The surface this nanobody covers on its target, a HutD-family protein from unclassified Xanthomonadaceae, is a patch of strands and adjoining loops that mixes charged and hydrophobic side chains. All structures and binding effects here are computed estimates, and none has been measured.

Target sequence: MSDEIQIVRFAQTTRQRWRNDGGWTREIARHGDADEWHWRLSLAEVEQDGAFSLFPGIEREIVLLSGAGMAFEFADGERAMLTPESPRLRFDGGRKLHSRLLAGATTDFNLMWSPAHYRTQMWLRPLVGASTLFAAPPQTWVLHMISGTAQLQDADNQQLHTGDTLVLRGGQCRSRQRLEATGSAIVICLEAQD

Starting nanobody: EVQLQESGGGLVQAGGSLRLSCAASGSISGIYMMGWYRQAPGKQREVVAVIFSSGNTFYVDSVKGRFTISRDNAKNTVYLQMNSLKPEDTAVYYCNVRLGRNKATHEWGKGTLVTVSS

Backbone model:
Amino acid sequence: MSDEIQIVRFAQTTRQRWRNDGGWTREIARHGDADEWHWRLSLAEVEQDGAFSLFPGIEREIVLLSGAGMAFEFADGERAMLTPESPRLRFDGGRKLHSRLLAGATTDFNLMWSPAHYRTQMWLRPLVGASTLFAAPPQTWVLHMISGTAQLQDADNQQLHTGDTLVLRGGQCRSRQRLEATGSAIVICLEAQD
Amino acid sequence: EVQLQESGGGLVQAGGSLRLSCAASGSISGIYMMGWYRQAPGKQREVVAVIFSSGNTFYVDSVKGRFTISRDNAKNTVYLQMNSLKPEDTAVYYCNVRLGRNKATHEWGKGTLVTVSS
């Protein structure tokens, strides 16, 4: 097993309650130096309307995984929605916003990163059959299973299920992971800058 | 307890218009959010538009510029003006209200069918 591969099982993540009692967060993975992460992956369960925590200098992209969605109102008056029809939203994590649940609780995937250190791209992808992920330095690729299963052919045929995450890092040279999958996933390229 | 009564659904040709209304009655001290949701055959119920007590409105992208949500607080009634209707708008439309700001406790109507023929 290469040090370039990390598998994070949903069942092994730990829920932490929000200080305002409005939801839960599960950290999937983070990367950075000892005192400061530069990117972070998490799952949230949002159970009440409320403000999001502020992260100055951090960009965020949120993906709605379940629930009817949320209405976002930013302090400058901009309005946005996170819904099944438009399930992703990217915004500056330092902006104040108030979220309102549209109908019941949501679950959400969160990507946060320092744009001073990383450039990111995200895709919501159906997975049908065979495919291959390549991570060339200085890239890290993330596969988070929304539904279905993926068999990791270059990691002892381990299976990913809904909620599981693969992190594939470009080591000194290109890393490869072949997979056989059915379902859907969030795919992320995190590319280090300097 | 709150009762919701939708009206205004029906069959219309593509390009046409319909106006839905939903009156809320019962023990109501105030309504925080009113909205319209729809469920197409074989699909899950999804939001279309909502209006909050502040007057702020939100629309999904597929209906922006075509649909207008409004509310009459004196009548506890929410409206959805649907213009330039498309076959993809065919669904059962549900009224929804939320009385409080806390947990997302919602009251649902029974729905009204909108059919848009090509």

Numbering is sequential along each chain, not by an antibody scheme. At the outset, the binder's CDR2 lies across the target's Ala71, Arg79 and Met81, its CDR3 runs from Asp49 to the target's Leu101–Gly104 stretch, and its framework reaches Leu102 and the loop around Glu85. Each variant is built on the incumbent, the best design so far.

Relative to the starting design, His106Tyr makes the nanobody a better predicted binder. This CDR3 residue still rests on the target's Ala103, but now also covers Gly104, and its backbone hydrogen-bond partner changes from Leu102 to Gly104. The longer reach plausibly suits a flat stretch with exposed backbone, although the binder's Tyr37 and Asp61 each lose a hydrogen bond. The variant becomes the incumbent.

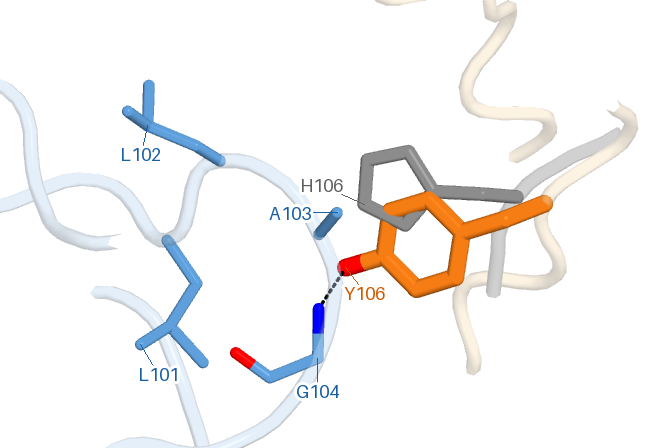
His106Tyr beside target Leu101 to Gly104, with the old side chain gray, the new one orange and target residues blue. Dashes in these pictures mark polar contacts in a single prediction; the text goes by what most predictions agree on, which may be fewer bonds.

Incorporating Arg98Lys/Asn102Pro is expected to boost affinity. In CDR3, lysine keeps arginine's salt bridge to target Asp49 and its hydrogen bond to the Leu101 backbone. Proline only grazes target Gln48, but may stiffen the loop. The binder's Tyr37 regains its bond to target Leu102, while its Tyr32 leaves Arg100. Neither swap can be credited alone, and both are carried forward.

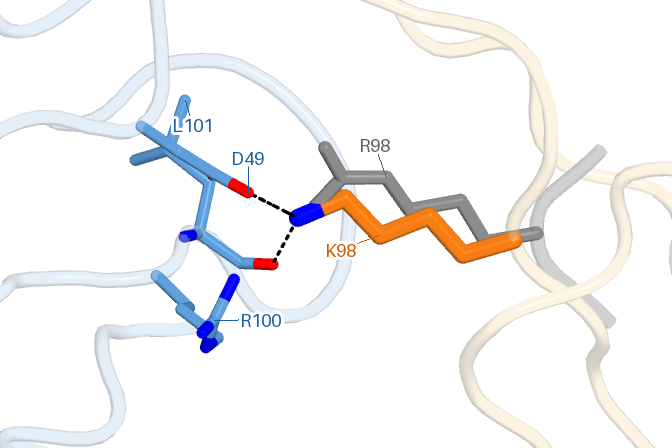
Arg98Lys with target Asp49, Arg100 and Leu101.

In silico, the affinity of Tyr32Asp/Phe58Asp improves over the incumbent's. In CDR1, a nearly idle tyrosine becomes an aspartate paired with target Arg100, albeit near the like-charged Asp49. In CDR2, Asp58 trades phenylalanine's broad packing for a salt bridge to target Arg79, while still touching Met81. Matching the two arginines apparently outweighs the lost packing and several lost hydrogen bonds nearby. Both swaps join the incumbent.

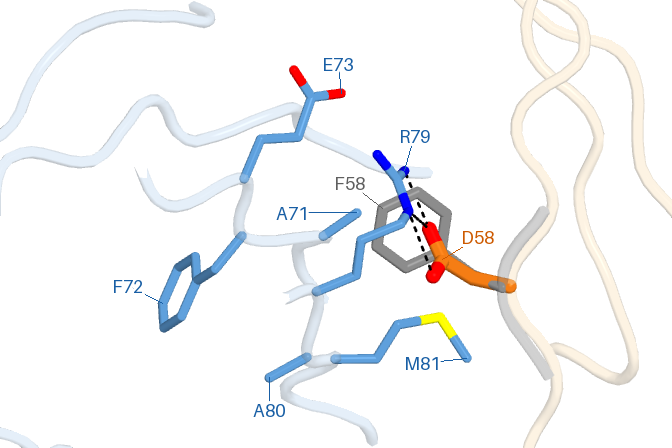
Phe58Asp among target Ala71, Glu73, Arg79 and Met81.

The Arg101Ser/Pro102Gly substitution is predicted to be neutral for affinity. Serine removes a CDR3 positive charge from beside target Arg100, while glycine gives up the contact proline now makes with Gln48. The effects may cancel, or both may be small. The incumbent stays.

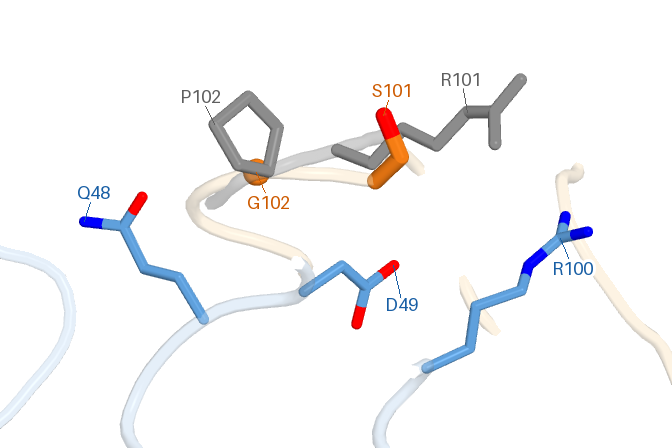
Arg101Ser/Pro102Gly near target Gln48, Asp49 and Arg100.

Modelled binding with Phe52Tyr/Arg101Ile holds. The CDR2 ring stays on target Arg100 but exchanges Ala71 for Arg79, and the binder's Val50 slips off Leu102. Isoleucine makes no lasting contact. Again, removing the like charge near target Arg100 brings no net gain, and neither swap is kept.

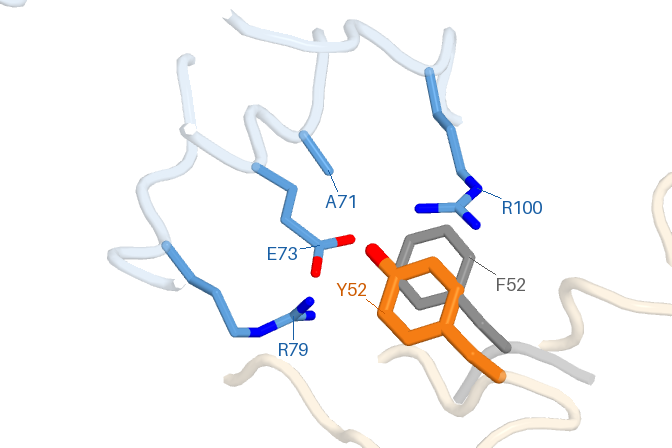
Phe52Tyr with target Ala71, Glu73, Arg79 and Arg100.

Against the incumbent, Lys103Arg/Tyr106Arg makes a poorer predicted binder. Arg103 lies against target Gln48 much as lysine does. Arg106 leaves target Gly104 and bonds to the backbone of Leu101 and Leu102, while the binder's Lys98 loses its own bond to Leu101. Competition between two cations for that backbone is a possible cause. The pair is dropped.

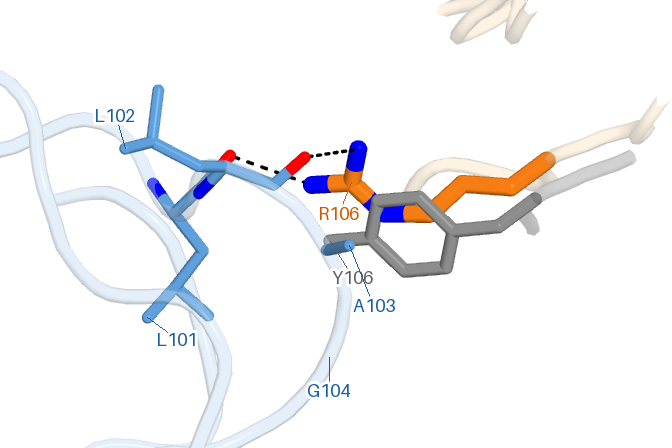
Tyr106Arg along target Leu101 to Gly104.

Incorporating Lys98His is expected to reduce affinity. Histidine still hydrogen-bonds to target Asp49, but both the salt bridge and the bond to the Leu101 backbone disappear. This lone swap suggests that the position needs a long, positively charged side chain, even with target Arg100 close by. Lysine stays.

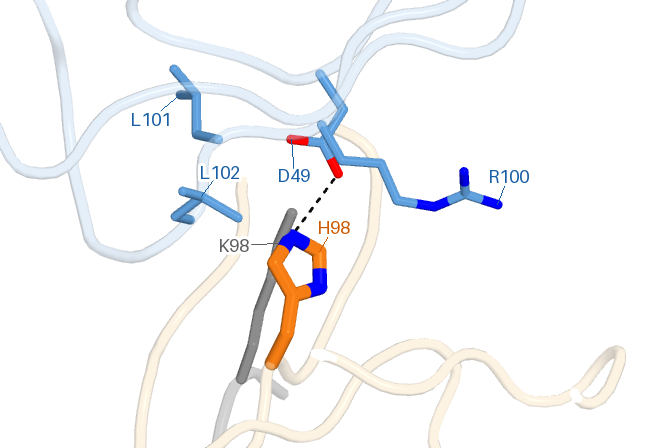
Lys98His with target Asp49, Arg100, Leu101 and Leu102.

The computed affinity of Met33Leu/Tyr106Thr is on par with the incumbent's. Leucine in CDR1 loosens methionine's contact with target Leu102, threonine only brushes Ala103 and Gly104, and the binder's Tyr37 loses its contacts too. Apart from new packing of binder Val60 on target Thr83, the contacts offer little to explain this tolerance. The variant is not adopted.

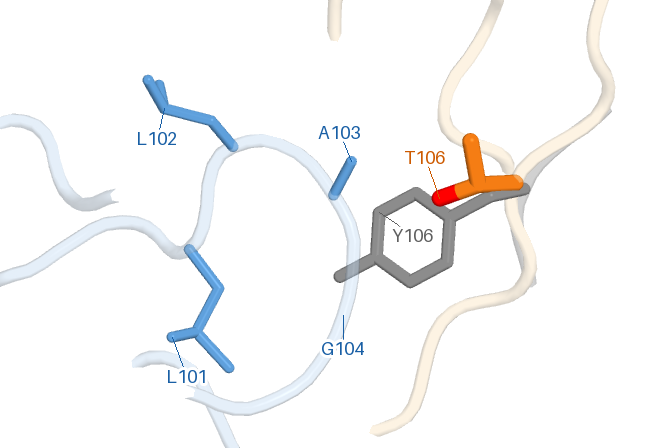
Tyr106Thr beside target Leu101 to Gly104.

The Tyr59His substitution is neutral for predicted affinity. Either ring at this CDR2 position only skims target Met81, so there is probably little to gain or lose. The incumbent is unchanged.

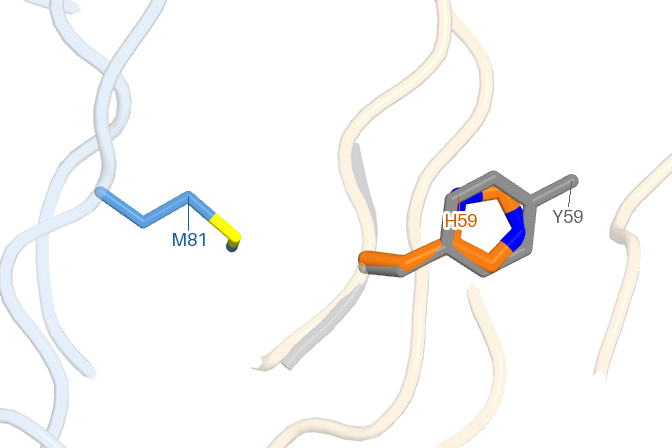
Tyr59His next to target Met81.

Modelled binding with Asn96Thr/Lys98Tyr worsens sharply. The variant cannot be placed reliably on the target, so its contacts are unknown. The binder's Asn96 is marginal to the interface, whereas its Lys98 pairs with target Asp49. A bulky, uncharged ring at 98 is therefore the likelier culprit, and the variant is discarded.

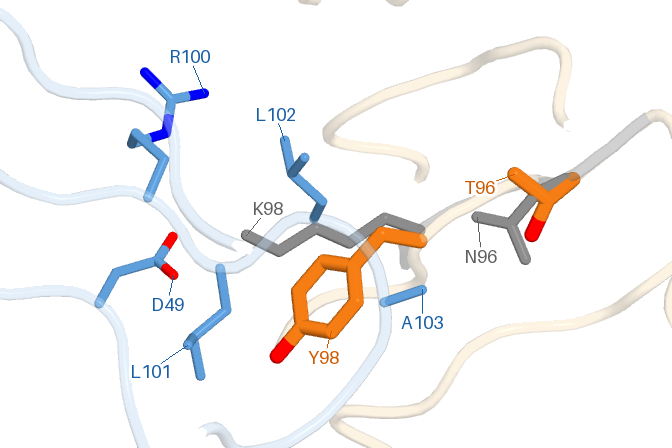
Asn96Thr/Lys98Tyr laid onto the incumbent's pose, near target Asp49 and Arg100 to Ala103.

Compared with the incumbent, Phe52Met/Lys103Asn gives an equivalent predicted binder. Methionine keeps the contact with target Arg100 but not Ala71, and asparagine hydrogen-bonds to Gln48 where lysine leans on it. An aromatic ring at 52 thus seems optional, as does a charge at 103. Neither swap is carried forward.

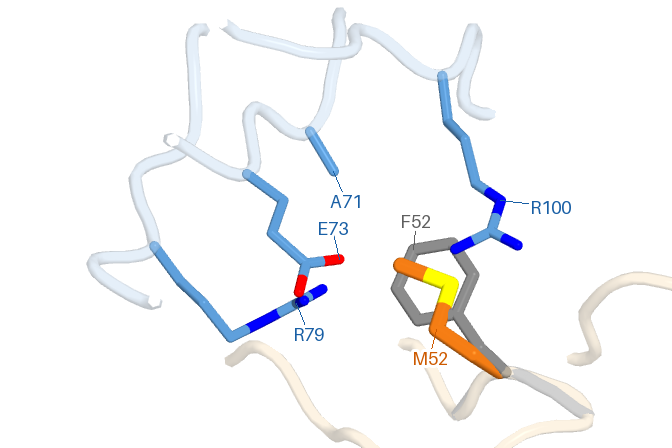
Phe52Met with target Ala71, Glu73, Arg79 and Arg100.

Incorporating Asp32Tyr/Tyr106Leu is predicted to lower affinity. The restored Tyr32 hydrogen-bonds to target Asp49 but forfeits the salt bridge to Arg100. Leucine keeps target Ala103 and loses both the packing and the hydrogen bond at Gly104. Either loss could be responsible, and the incumbent stands.

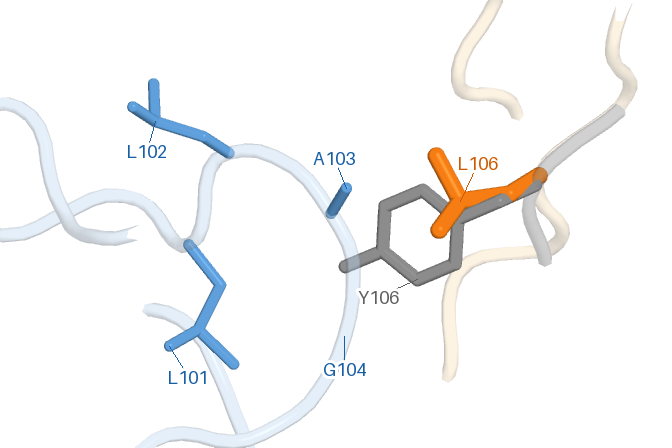
Tyr106Leu along target Leu101 to Gly104.

In silico, affinity with Asp58Tyr/Tyr106Leu declines relative to the incumbent. Tyr58 spreads over target Ala71, Arg79 and Met81 and bonds to the Phe72 backbone, but cannot form aspartate's salt bridge. Leu106 again misses target Gly104. Since it appears in this variant and the previous one, neither isolates the value of an aspartate, though the added packing evidently does not make up for the losses. The pair is set aside.

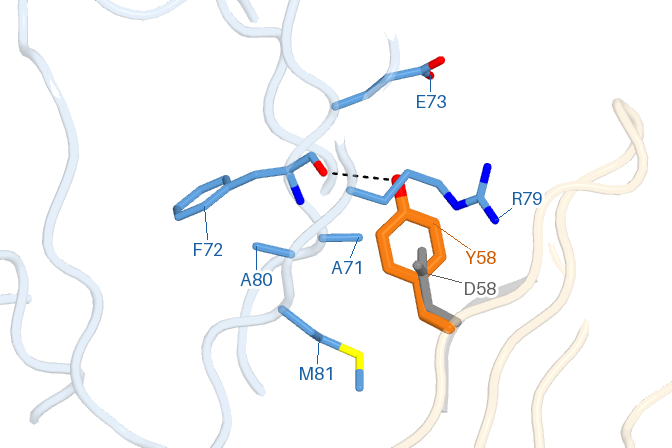
Asp58Tyr among target Ala71, Phe72, Arg79 and Met81.

The Met33Trp/Thr57Trp substitution greatly reduces predicted affinity. Trp33 extends methionine's contact from target Leu102 to Arg100 and Leu101, while Trp57, like threonine, hardly reaches Arg79. Meanwhile the binder's Tyr37, Glu46 and Val50 lose their packing on target Ala103, Pro84 and Leu102, respectively. The bulk at 33 may be wedging its neighbours away from the surface. Neither tryptophan is kept.

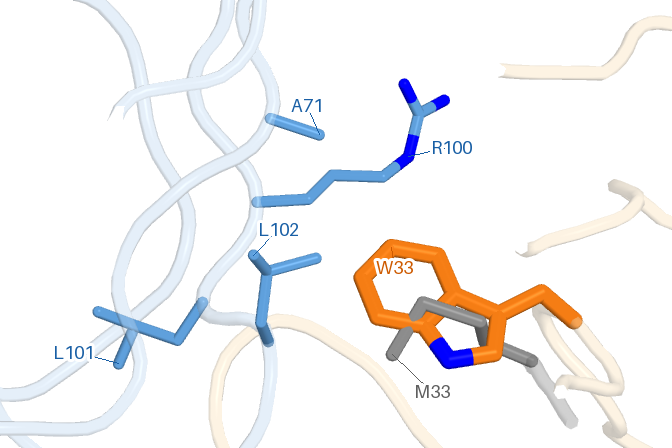
Met33Trp with target Ala71, Arg100, Leu101 and Leu102.

Computed binding with Phe52Tyr/Lys98Phe worsens severely. No dependable pose emerges. Tyr52 is tolerated in an earlier variant, so suspicion falls on Phe98, which can neither pair with target Asp49 nor donate a side-chain hydrogen bond to Leu101. This agrees with the histidine and tyrosine results at 98, and the incumbent remains.

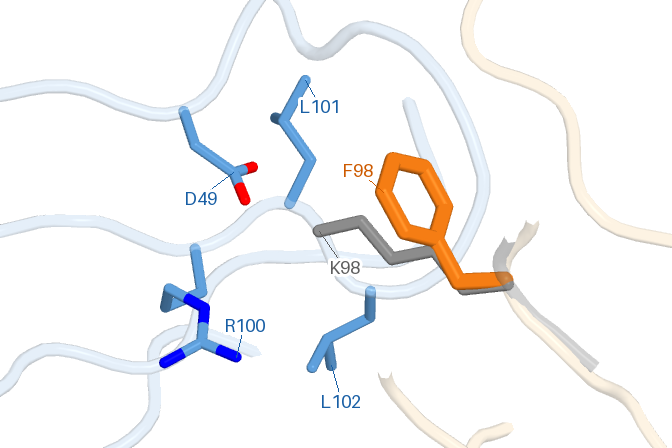
Lys98Phe laid onto the incumbent's pose, with target Asp49, Arg100, Leu101 and Leu102.

Relative to the incumbent, Asn56Arg/Tyr106Phe makes a weaker predicted binder. In CDR2, arginine adds a salt bridge to target Glu73 and a bond to the Phe72 backbone, but puts a positive charge against Arg79, and the binder's Phe52 leaves Ala71. Phe106 covers target Leu101 to Gly104 without tyrosine's hydrogen bond. Repulsion or the missing hydroxyl could account for the decline, and the swaps are not retained.

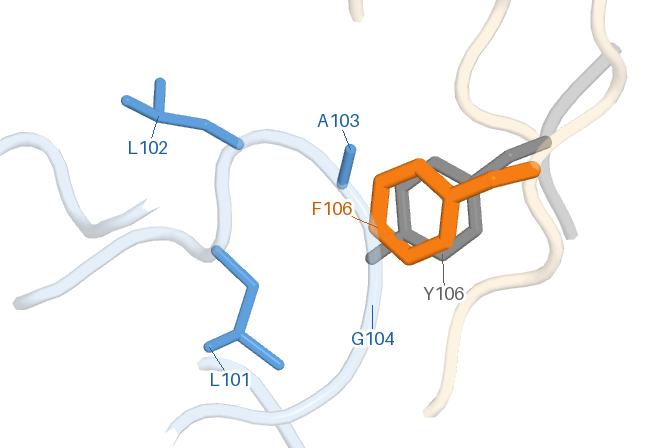
Tyr106Phe over target Leu101 to Gly104.

The best design overall carries Tyr32Asp/Phe58Asp/Arg98Lys/Asn102Pro/His106Tyr. It is predicted to bind far better than the starting nanobody, with a confidently modelled interface.

Final nanobody: EVQLQESGGGLVQAGGSLRLSCAASGSISGIDMMGWYRQAPGKQREVVAVIFSSGNTDYVDSVKGRFTISRDNAKNTVYLQMNSLKPEDTAVYYCNVKLGRPKATYEWGKGTLVTVSS

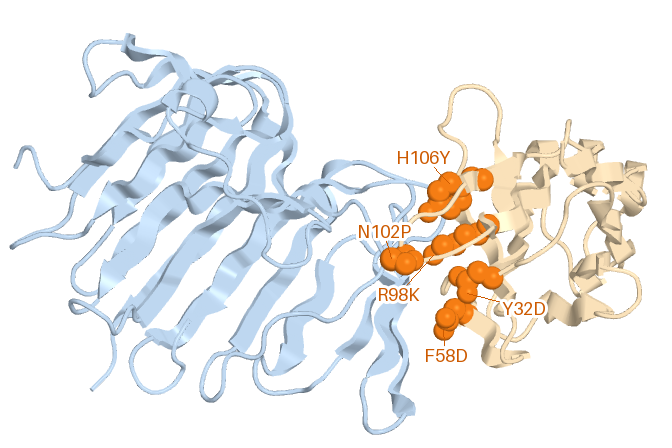
The final complex, with the target pale blue, the binder pale orange and side chains that differ from the start as orange spheres.

The predictions favor a binder that complements this target's charges around a hydrophobic centre. The clearest preference is for a long cation at binder position 98, reaching target Asp49 and the Leu101 backbone; every variant with a ring there fares worse. Aspartates at binder 32 and 58, facing target Arg100 and Arg79, are favored as a pair. Tyrosine is the best-supported choice at binder 106, where it covers target Ala103 and bonds to Gly104, though one threonine variant breaks even. Around target Leu102, the models retain moderate hydrophobic side chains at binder 33, 47 and 50, with Tyr37 bonding to the backbone. The binder's Asp61 and Ser62 hold target Glu85 but are never varied.

Binder positions 52, 59 and 101 to 103 appear permissive. The predictions argue against paired tryptophans at 33 and 57, and, less cleanly because each comes with another swap, against arginine at 56 and arginine, leucine or phenylalanine at 106. Above all, they discourage giving up a salt bridge for a larger ring.